Researcher: The target is a KGK family protein from Anabaena: MNNKYIPLNCGDDILSLGKDIFKISRFKELVIREIRENLMLQTCNSEQQSQGSIIQLFKTVQVGEEVIDISNIQFQFFKDCQLLIRGNKNWQTGKLKVQISISPLGKQADEVYIEFYSDELDEPLTLENLPQISKNMTYSKSYY

The starting nanobody, numbered sequentially, is: EVQLVESGGGLVQAGGSLRLSCVASGINANLDSMAWYRQPPGNERDWVATIILSITEYADSVKGRFTVSRDNAKNTLYLQMNSLEPEDTATYYCWDMRNNIWGQGTLVTVSS

Predicted starting complex, target first:
Amino acid sequence: MNNKYIPLNCGDDILSLGKDIFKISRFKELVIREIRENLMLQTCNSEQQSQGSIIQLFKTVQVGEEVIDISNIQFQFFKDCQLLIRGNKNWQTGKLKVQISISPLGKQADEVYIEFYSDELDEPLTLENLPQISKNMTYSKSYY
Amino acid sequence: EVQLVESGGGLVQAGGSLRLSCVASGINANLDSMAWYRQPPGNERDWVATIILSITEYADSVKGRFTVSRDNAKNTLYLQMNSLEPEDTATYYCWDMRNNIWGQGTLVTVSS
């Protein structure tokens, strides 16, 4: 069985997602920040009264009378992308697999692992043969 | 850009107390999601305490002796350390988990 996913360990590789361009290192930072911002959100009852933060829901799990600490929370997503590996001149089309491990209370460092799965397209990507990003259509932001 | 500066370390006798401070500065600095770590000489950093919004948690080795708190008006995180033991000797760091920023550390030495 061949695994087409390739780990992305170089933070200087360039990722294109829709209209946005990121260095891999910056993409990892933004993903963690977004998740931690969401964990800080407050929950409310039907009367708009705060019941605590979402992170409190992931602090422990109760099974019967046992209260068990949650050591980490893992998130995973896939997304179509284009990748330019540092030192290469050509973009590759494929899919990202992103796996994130969050320590809710910060007892361990957070981790982000990224793998890239090529679509097996051998044609070199250049400005002239990229999937057309017309002159009417530009990347809206670069995150470096 | 957030910067963290710890202070308040020093030499103290066993059984004594110290209060460490961590001052956060810069645009978007806040103290909502913070932790204290310590690195004993020749060892790895160990988790000490966490304060996230209203949640506080402590490592078993310091529970009941250390108290984490913050003053949002001064953008300052505190670690009150009581009943200090020689095993508490370490460089203490504050960590902004959301921004992934660490301070430079402040040395605490507890003599017997």

Modeller: All structures and binding effects here are computed, not measured.

Researcher: What does p.Leu53Glu do? This CDR2 leucine packs against the target's Met40.

Modeller: It is predicted to strengthen binding, and becomes the best design so far. Glutamate keeps that packing and hydrogen-bonds to the target's Gln42, Ser53 and Gln56, probably satisfying polar groups that leucine cannot.

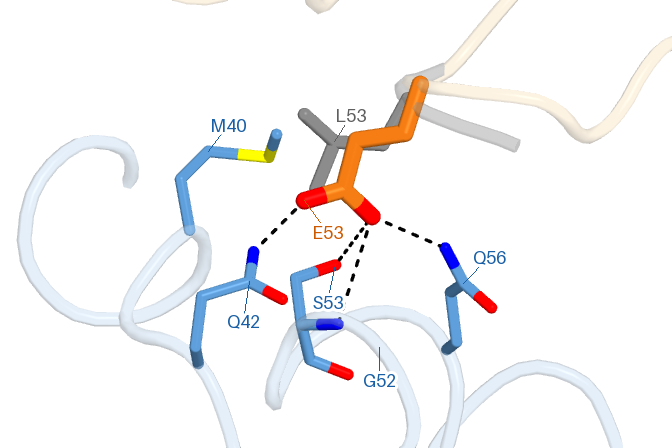
Mutation p.Leu53Glu near target Met40, Gln42, Ser53 and Gln56, with the old side chain gray, the new orange and target residues blue. Each close-up shows one of several predicted models, with close polar atoms joined by dashes; only those that persist from model to model count as bonds in the text.

Researcher: And p.Thr50Ser in CDR2? Threonine rests against target Leu105 and hydrogen-bonds to its backbone.

Modeller: Predicted affinity is essentially unchanged, so threonine stays. Serine loses the packing but keeps the hydrogen bond, suggesting the hydroxyl matters more than the methyl.

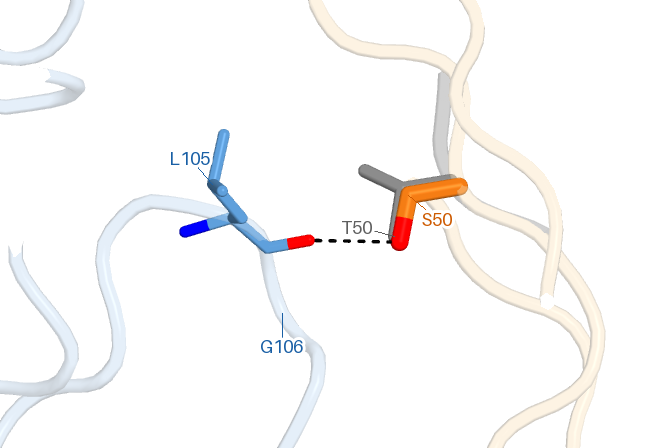
Mutation p.Thr50Ser beside target Leu105 and Gly106.

Researcher: What about p.Thr50Ala with p.Asp32Glu? Asp32, in CDR1, now touches target Met40.

Modeller: The pair is predicted to weaken binding greatly, with no reliable placement on the target. Losing the hydroxyl is a plausible cause, but the longer glutamate could contribute.

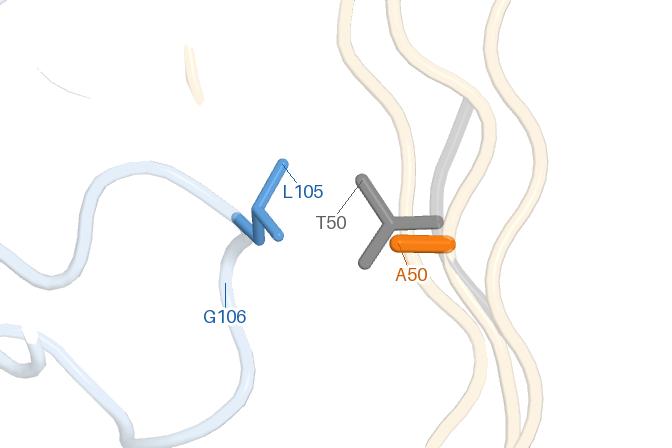
Mutation p.Thr50Ala beside target Leu105 and Gly106.

Researcher: In CDR3, Asn99 grazes target Arg33 and Asn100 contacts target Ile32. How do p.Asn99Leu and p.Asn100Pro fare?

Modeller: Predicted affinity increases, and both carry forward. Leu99's backbone hydrogen-bonds to target Arg33, while Pro100 packs against target Glu29 and Ile32. Proline may steady the loop against this helix, though either mutation could be responsible.

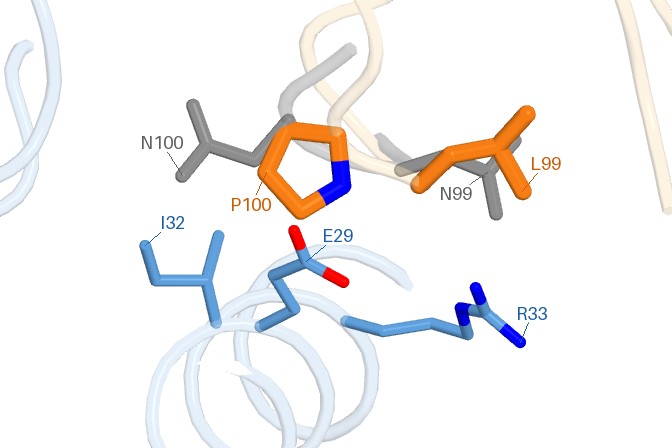
Mutations p.Asn99Leu and p.Asn100Pro along target Glu29, Ile32 and Arg33.

Researcher: Next come p.Arg98Val and p.Leu99Ser. Arg98 forms a salt bridge with target Glu37, and Leu99 has that backbone bond.

Modeller: This variant is predicted to bind more tightly, making it the best design so far. Val98 still touches target Glu37, and Ser99 keeps the backbone bond, so the salt bridge appears dispensable. Removing positive charge near the target's Arg33 and Arg36 might help, but the mutations' effects cannot be separated.

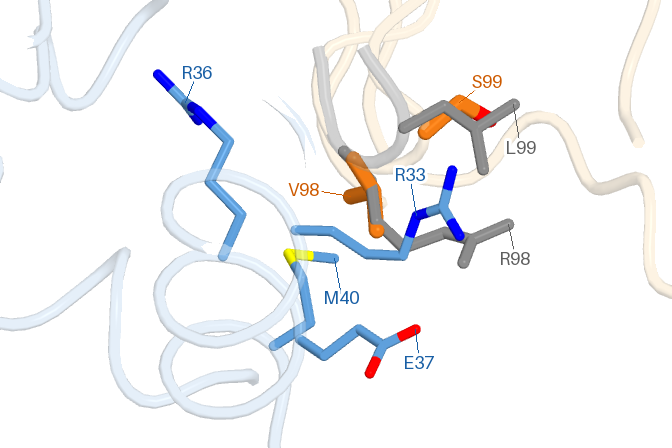
Mutations p.Arg98Val and p.Leu99Ser facing target Arg33, Arg36, Glu37 and Met40.

Researcher: What if p.Glu53Leu and p.Pro100Asn replace the glutamate bonded to target Gln42, Ser53 and Gln56, and the proline against target Glu29 and Ile32?

Modeller: Predicted affinity decreases sharply. Leu53 retains only target Met40, Asn100 finds no lasting partner, and Ser99 loses its backbone bond. Both regions probably contribute to the drop.

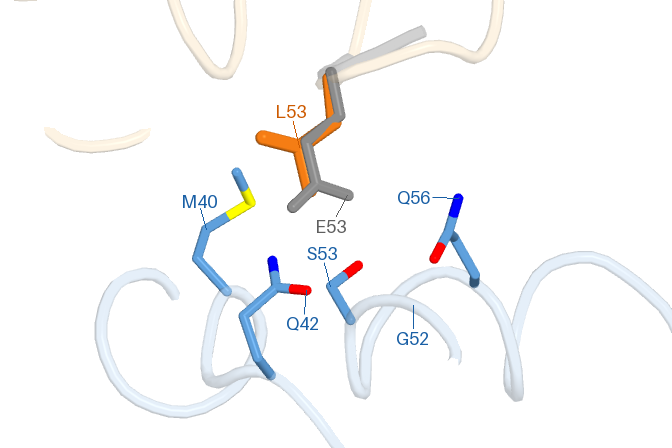
Mutation p.Glu53Leu near target Met40, Gln42, Ser53 and Gln56.

Researcher: Met97 in CDR3 lies against target Arg36. How does p.Met97His do?

Modeller: It is predicted to impair binding. Histidine still touches that arginine, but the binder's Ile52 loses target Leu105 and its Trp95 loses target Gly106, while framework contacts shift. Flexible, hydrophobic methionine may help seat this target loop.

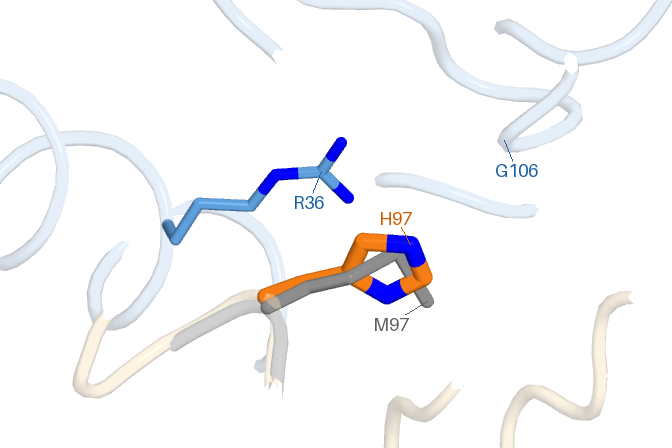
Mutation p.Met97His beside target Arg36 and Gly106.

Researcher: And p.Ile55Val, where the binder's CDR2 isoleucine packs against target Gln56 and Lys59?

Modeller: Predicted binding holds level, so isoleucine remains. Valine only brushes those residues, while the binder's Ile52 gains a backbone hydrogen bond to target Gln56, possibly compensating.

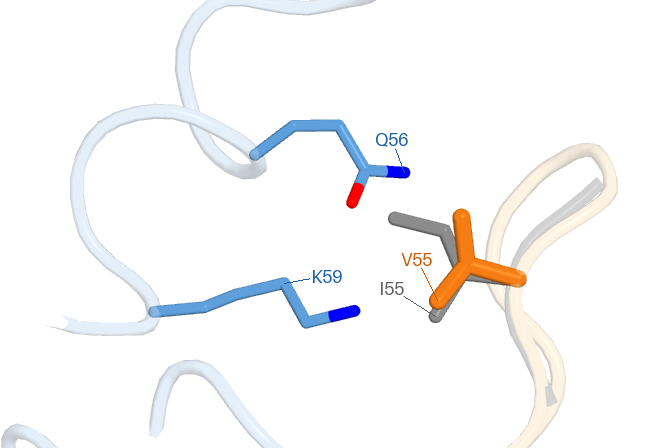
Mutation p.Ile55Val beside target Gln56 and Lys59.

Researcher: Suppose that isoleucine changes through p.Ile55Met, alongside p.Glu57Asp. Glu57 forms a salt bridge with target Lys59 and touches target Leu105.

Modeller: Predicted affinity hardly moves, and neither is kept. Methionine makes only glancing contacts, and aspartate pairs with target Lys107 instead. Either lysine may suffice as a partner for an acid here.

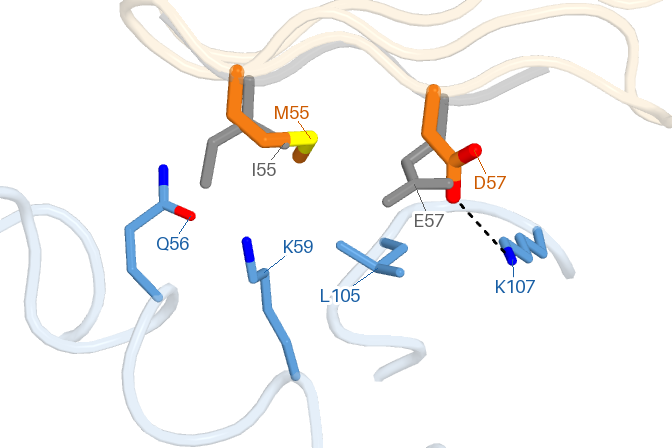
Mutations p.Ile55Met and p.Glu57Asp among target Gln56, Lys59, Leu105 and Lys107.

Researcher: What about p.Ile55Phe at that same contact with target Gln56 and Lys59, plus p.Ser33Thr? Ser33, in CDR1, touches target Met40.

Modeller: The variant is predicted to bind more weakly. Threonine keeps its contact, while phenylalanine packs against target Lys59 and Leu105. The binder's Glu57 leaves that leucine, pairs with target Lys107 and approaches the like-charged target Asp69. The ring may crowd Glu57, though threonine could share the blame.

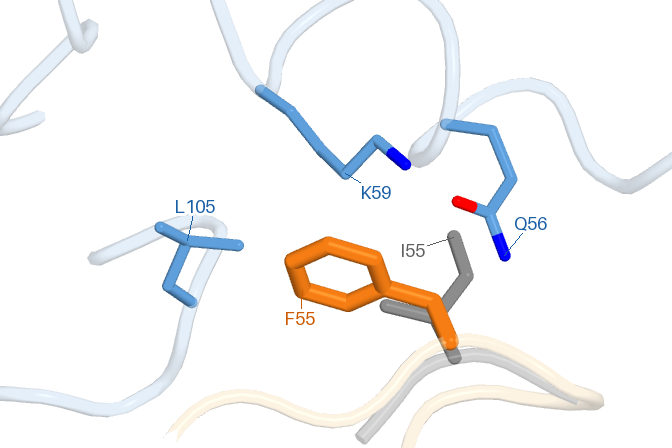
Mutation p.Ile55Phe among target Gln56, Lys59 and Leu105.

Researcher: Val98 sits against target Glu37. What follows from p.Val98Leu?

Modeller: Predicted affinity decreases, although leucine reaches target Arg36 and Met40 as well. The contacts don't explain the loss; compact valine may simply fit the loop better.

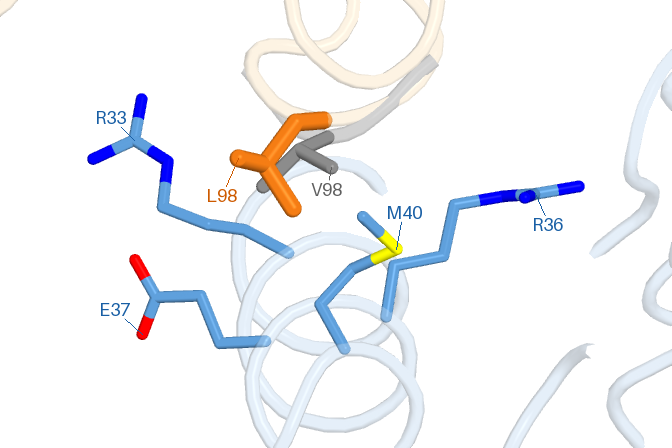
Mutation p.Val98Leu facing target Arg33, Arg36, Glu37 and Met40.

Researcher: How about p.Thr50Leu and p.Pro100Thr? Thr50 bonds to the backbone of target Leu105, and Pro100 meets target Glu29 and Ile32.

Modeller: Together they are predicted to impair binding severely, and no dependable complex emerges. Leucine lacks the hydroxyl and threonine lacks proline's rigidity, so either could be responsible.

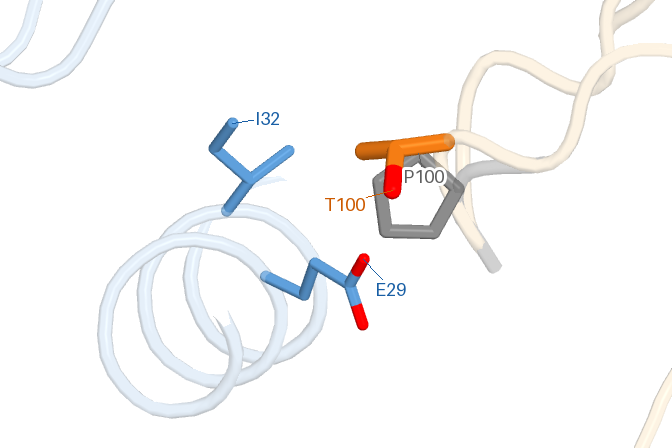
Mutation p.Pro100Thr near target Glu29 and Ile32, laid onto the earlier design's pose.

Researcher: And p.Ile52Glu with p.Glu57Asn? In CDR2, Ile52 packs against target Met40 and Leu105, while Glu57 pairs with target Lys59.

Modeller: Predicted affinity decreases steeply, with the binder's position left uncertain. Placing a charge between hydrophobic residues is probably costly, and asparagine cannot form a salt bridge, but neither effect is isolated.

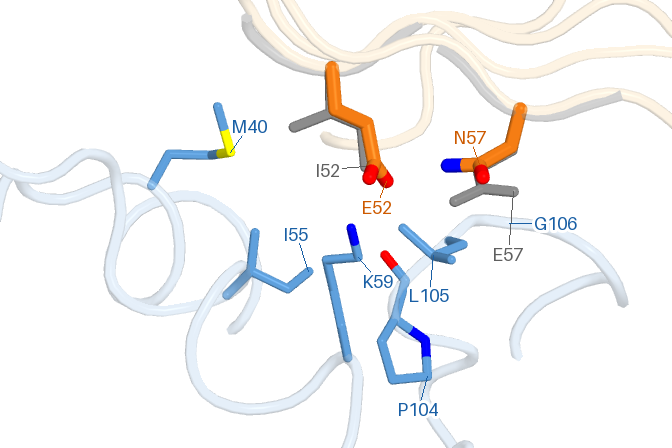
Mutations p.Ile52Glu and p.Glu57Asn near target Met40, Lys59 and Leu105, laid onto the earlier design's pose.

Researcher: Returning to the methionine against target Arg36, what does p.Met97Ser do?

Modeller: It is predicted to weaken binding greatly. Serine still touches the arginine, but as with histidine, the binder's Ile52 and Trp95 lose target Leu105 and Gly106, respectively. Both results suggest methionine's hydrophobic bulk supports the neighboring contacts.

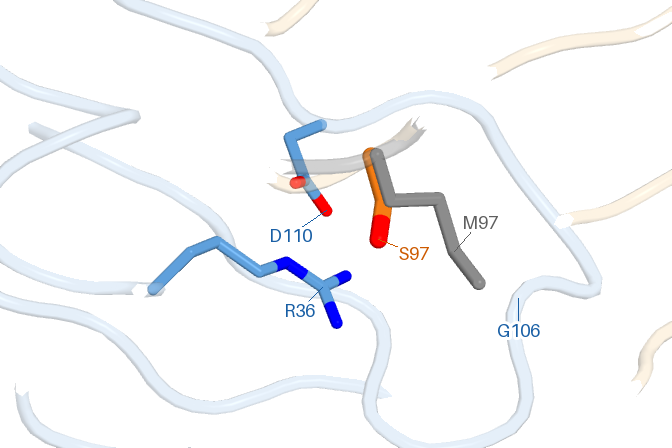
Mutation p.Met97Ser near target Arg36, Gly106 and Asp110.

Researcher: Consider p.Glu53Ser with p.Trp95Leu. Glu53 has its hydrogen-bond network, and Trp95 in CDR3 covers target Gly106, Ala109 and Asp110.

Modeller: This variant is predicted to bind more weakly. Serine just skims target Met40, Gln42 and Gln56, and leucine makes no persistent contact. Both are probably too small to reach properly, though their separate costs are unknown.

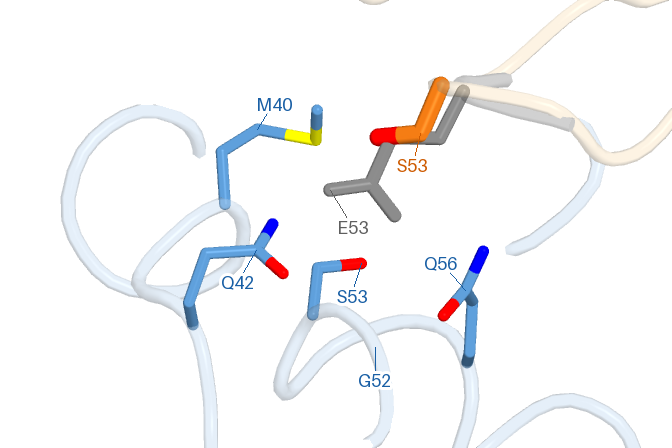
Mutation p.Glu53Ser near target Met40, Gln42, Ser53 and Gln56.

Researcher: Ser99 hydrogen-bonds to target Arg33 through its backbone. What about p.Ser99Gly?

Modeller: Predicted binding is about the same, so serine stays. Glycine keeps the bond, which needs no side chain and was also made by leucine.

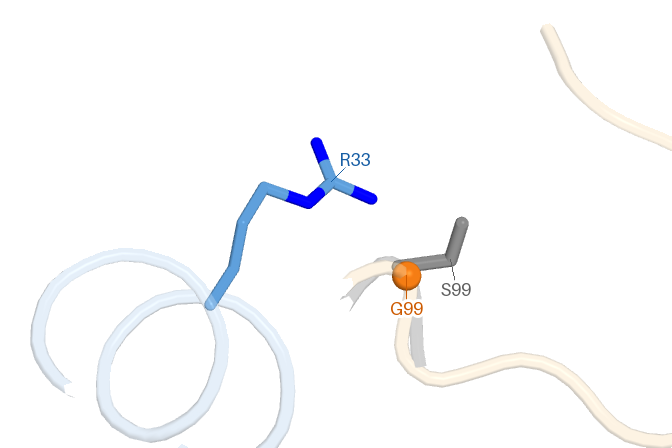
Mutation p.Ser99Gly beside target Arg33.

Researcher: And p.Asp32Leu with p.Ser33Val? In CDR1, Asp32 now only brushes target Met40, while Ser33 packs against it.

Modeller: The pair is predicted to impair binding. Valine keeps the contact and leucine finds no stable partner, so the added hydrophobic surface seems to buy little. The contacts leave the cause unclear.

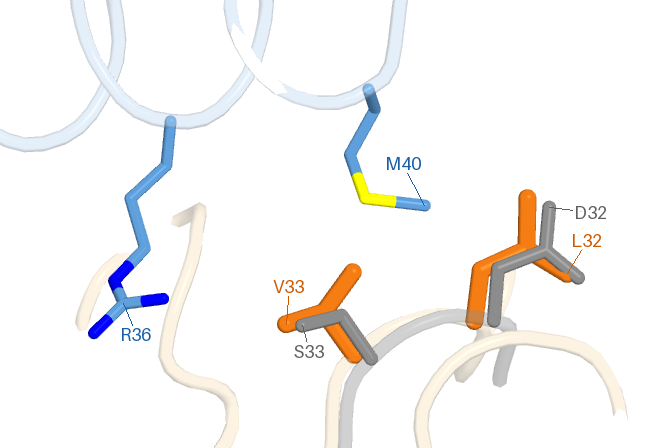
Mutations p.Asp32Leu and p.Ser33Val near target Arg36 and Met40.

Researcher: Which design comes out best overall?

Modeller: The one carrying p.Leu53Glu, p.Arg98Val, p.Asn99Ser and p.Asn100Pro. It has a confidently modelled interface and is predicted to bind much more tightly than the starting nanobody.

Its sequence is: EVQLVESGGGLVQAGGSLRLSCVASGINANLDSMAWYRQPPGNERDWVATIIESITEYADSVKGRFTVSRDNAKNTLYLQMNSLEPEDTATYYCWDMVSPIWGQGTLVTVSS

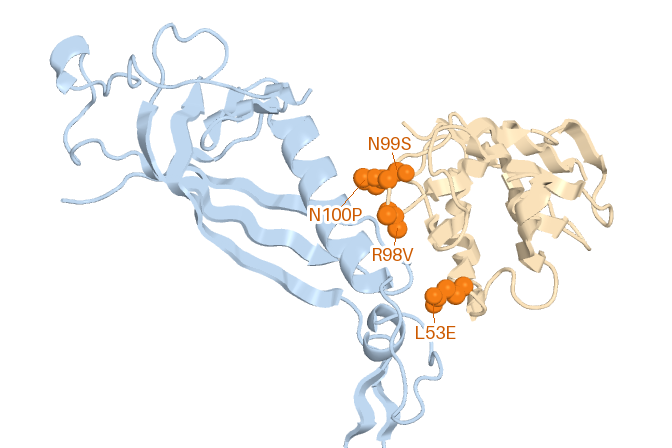
The final complex, with the target pale blue, the binder pale orange and side chains differing from the start as orange spheres.

Researcher: What does this target want from a binder?

Modeller: In CDR2, the predictions favor glutamate at 53, bonding to target Gln42, Ser53 and Gln56. They also appear to favor a hydroxyl at 50 for the backbone of target Leu105, a hydrophobic residue at 52 between target Met40 and Leu105, and an acid at 57 near the target's lysines. Position 55 tolerates several aliphatic side chains.

In CDR3, they favor methionine at 97, compact valine at 98 and probably proline at 100 along the target helix, while 99 contributes through its backbone. The binder's Trp95 and framework Tyr37 and Trp47 hold the target loop from Gly106 to Asp110.

The predictions argue against histidine or serine at 97 and leucine at 98. Less certainly, because these mutations come in pairs, they disfavor losing the hydroxyl at 50, charging 52, shrinking 95, placing phenylalanine at 55, or enlarging Ser33 in CDR1.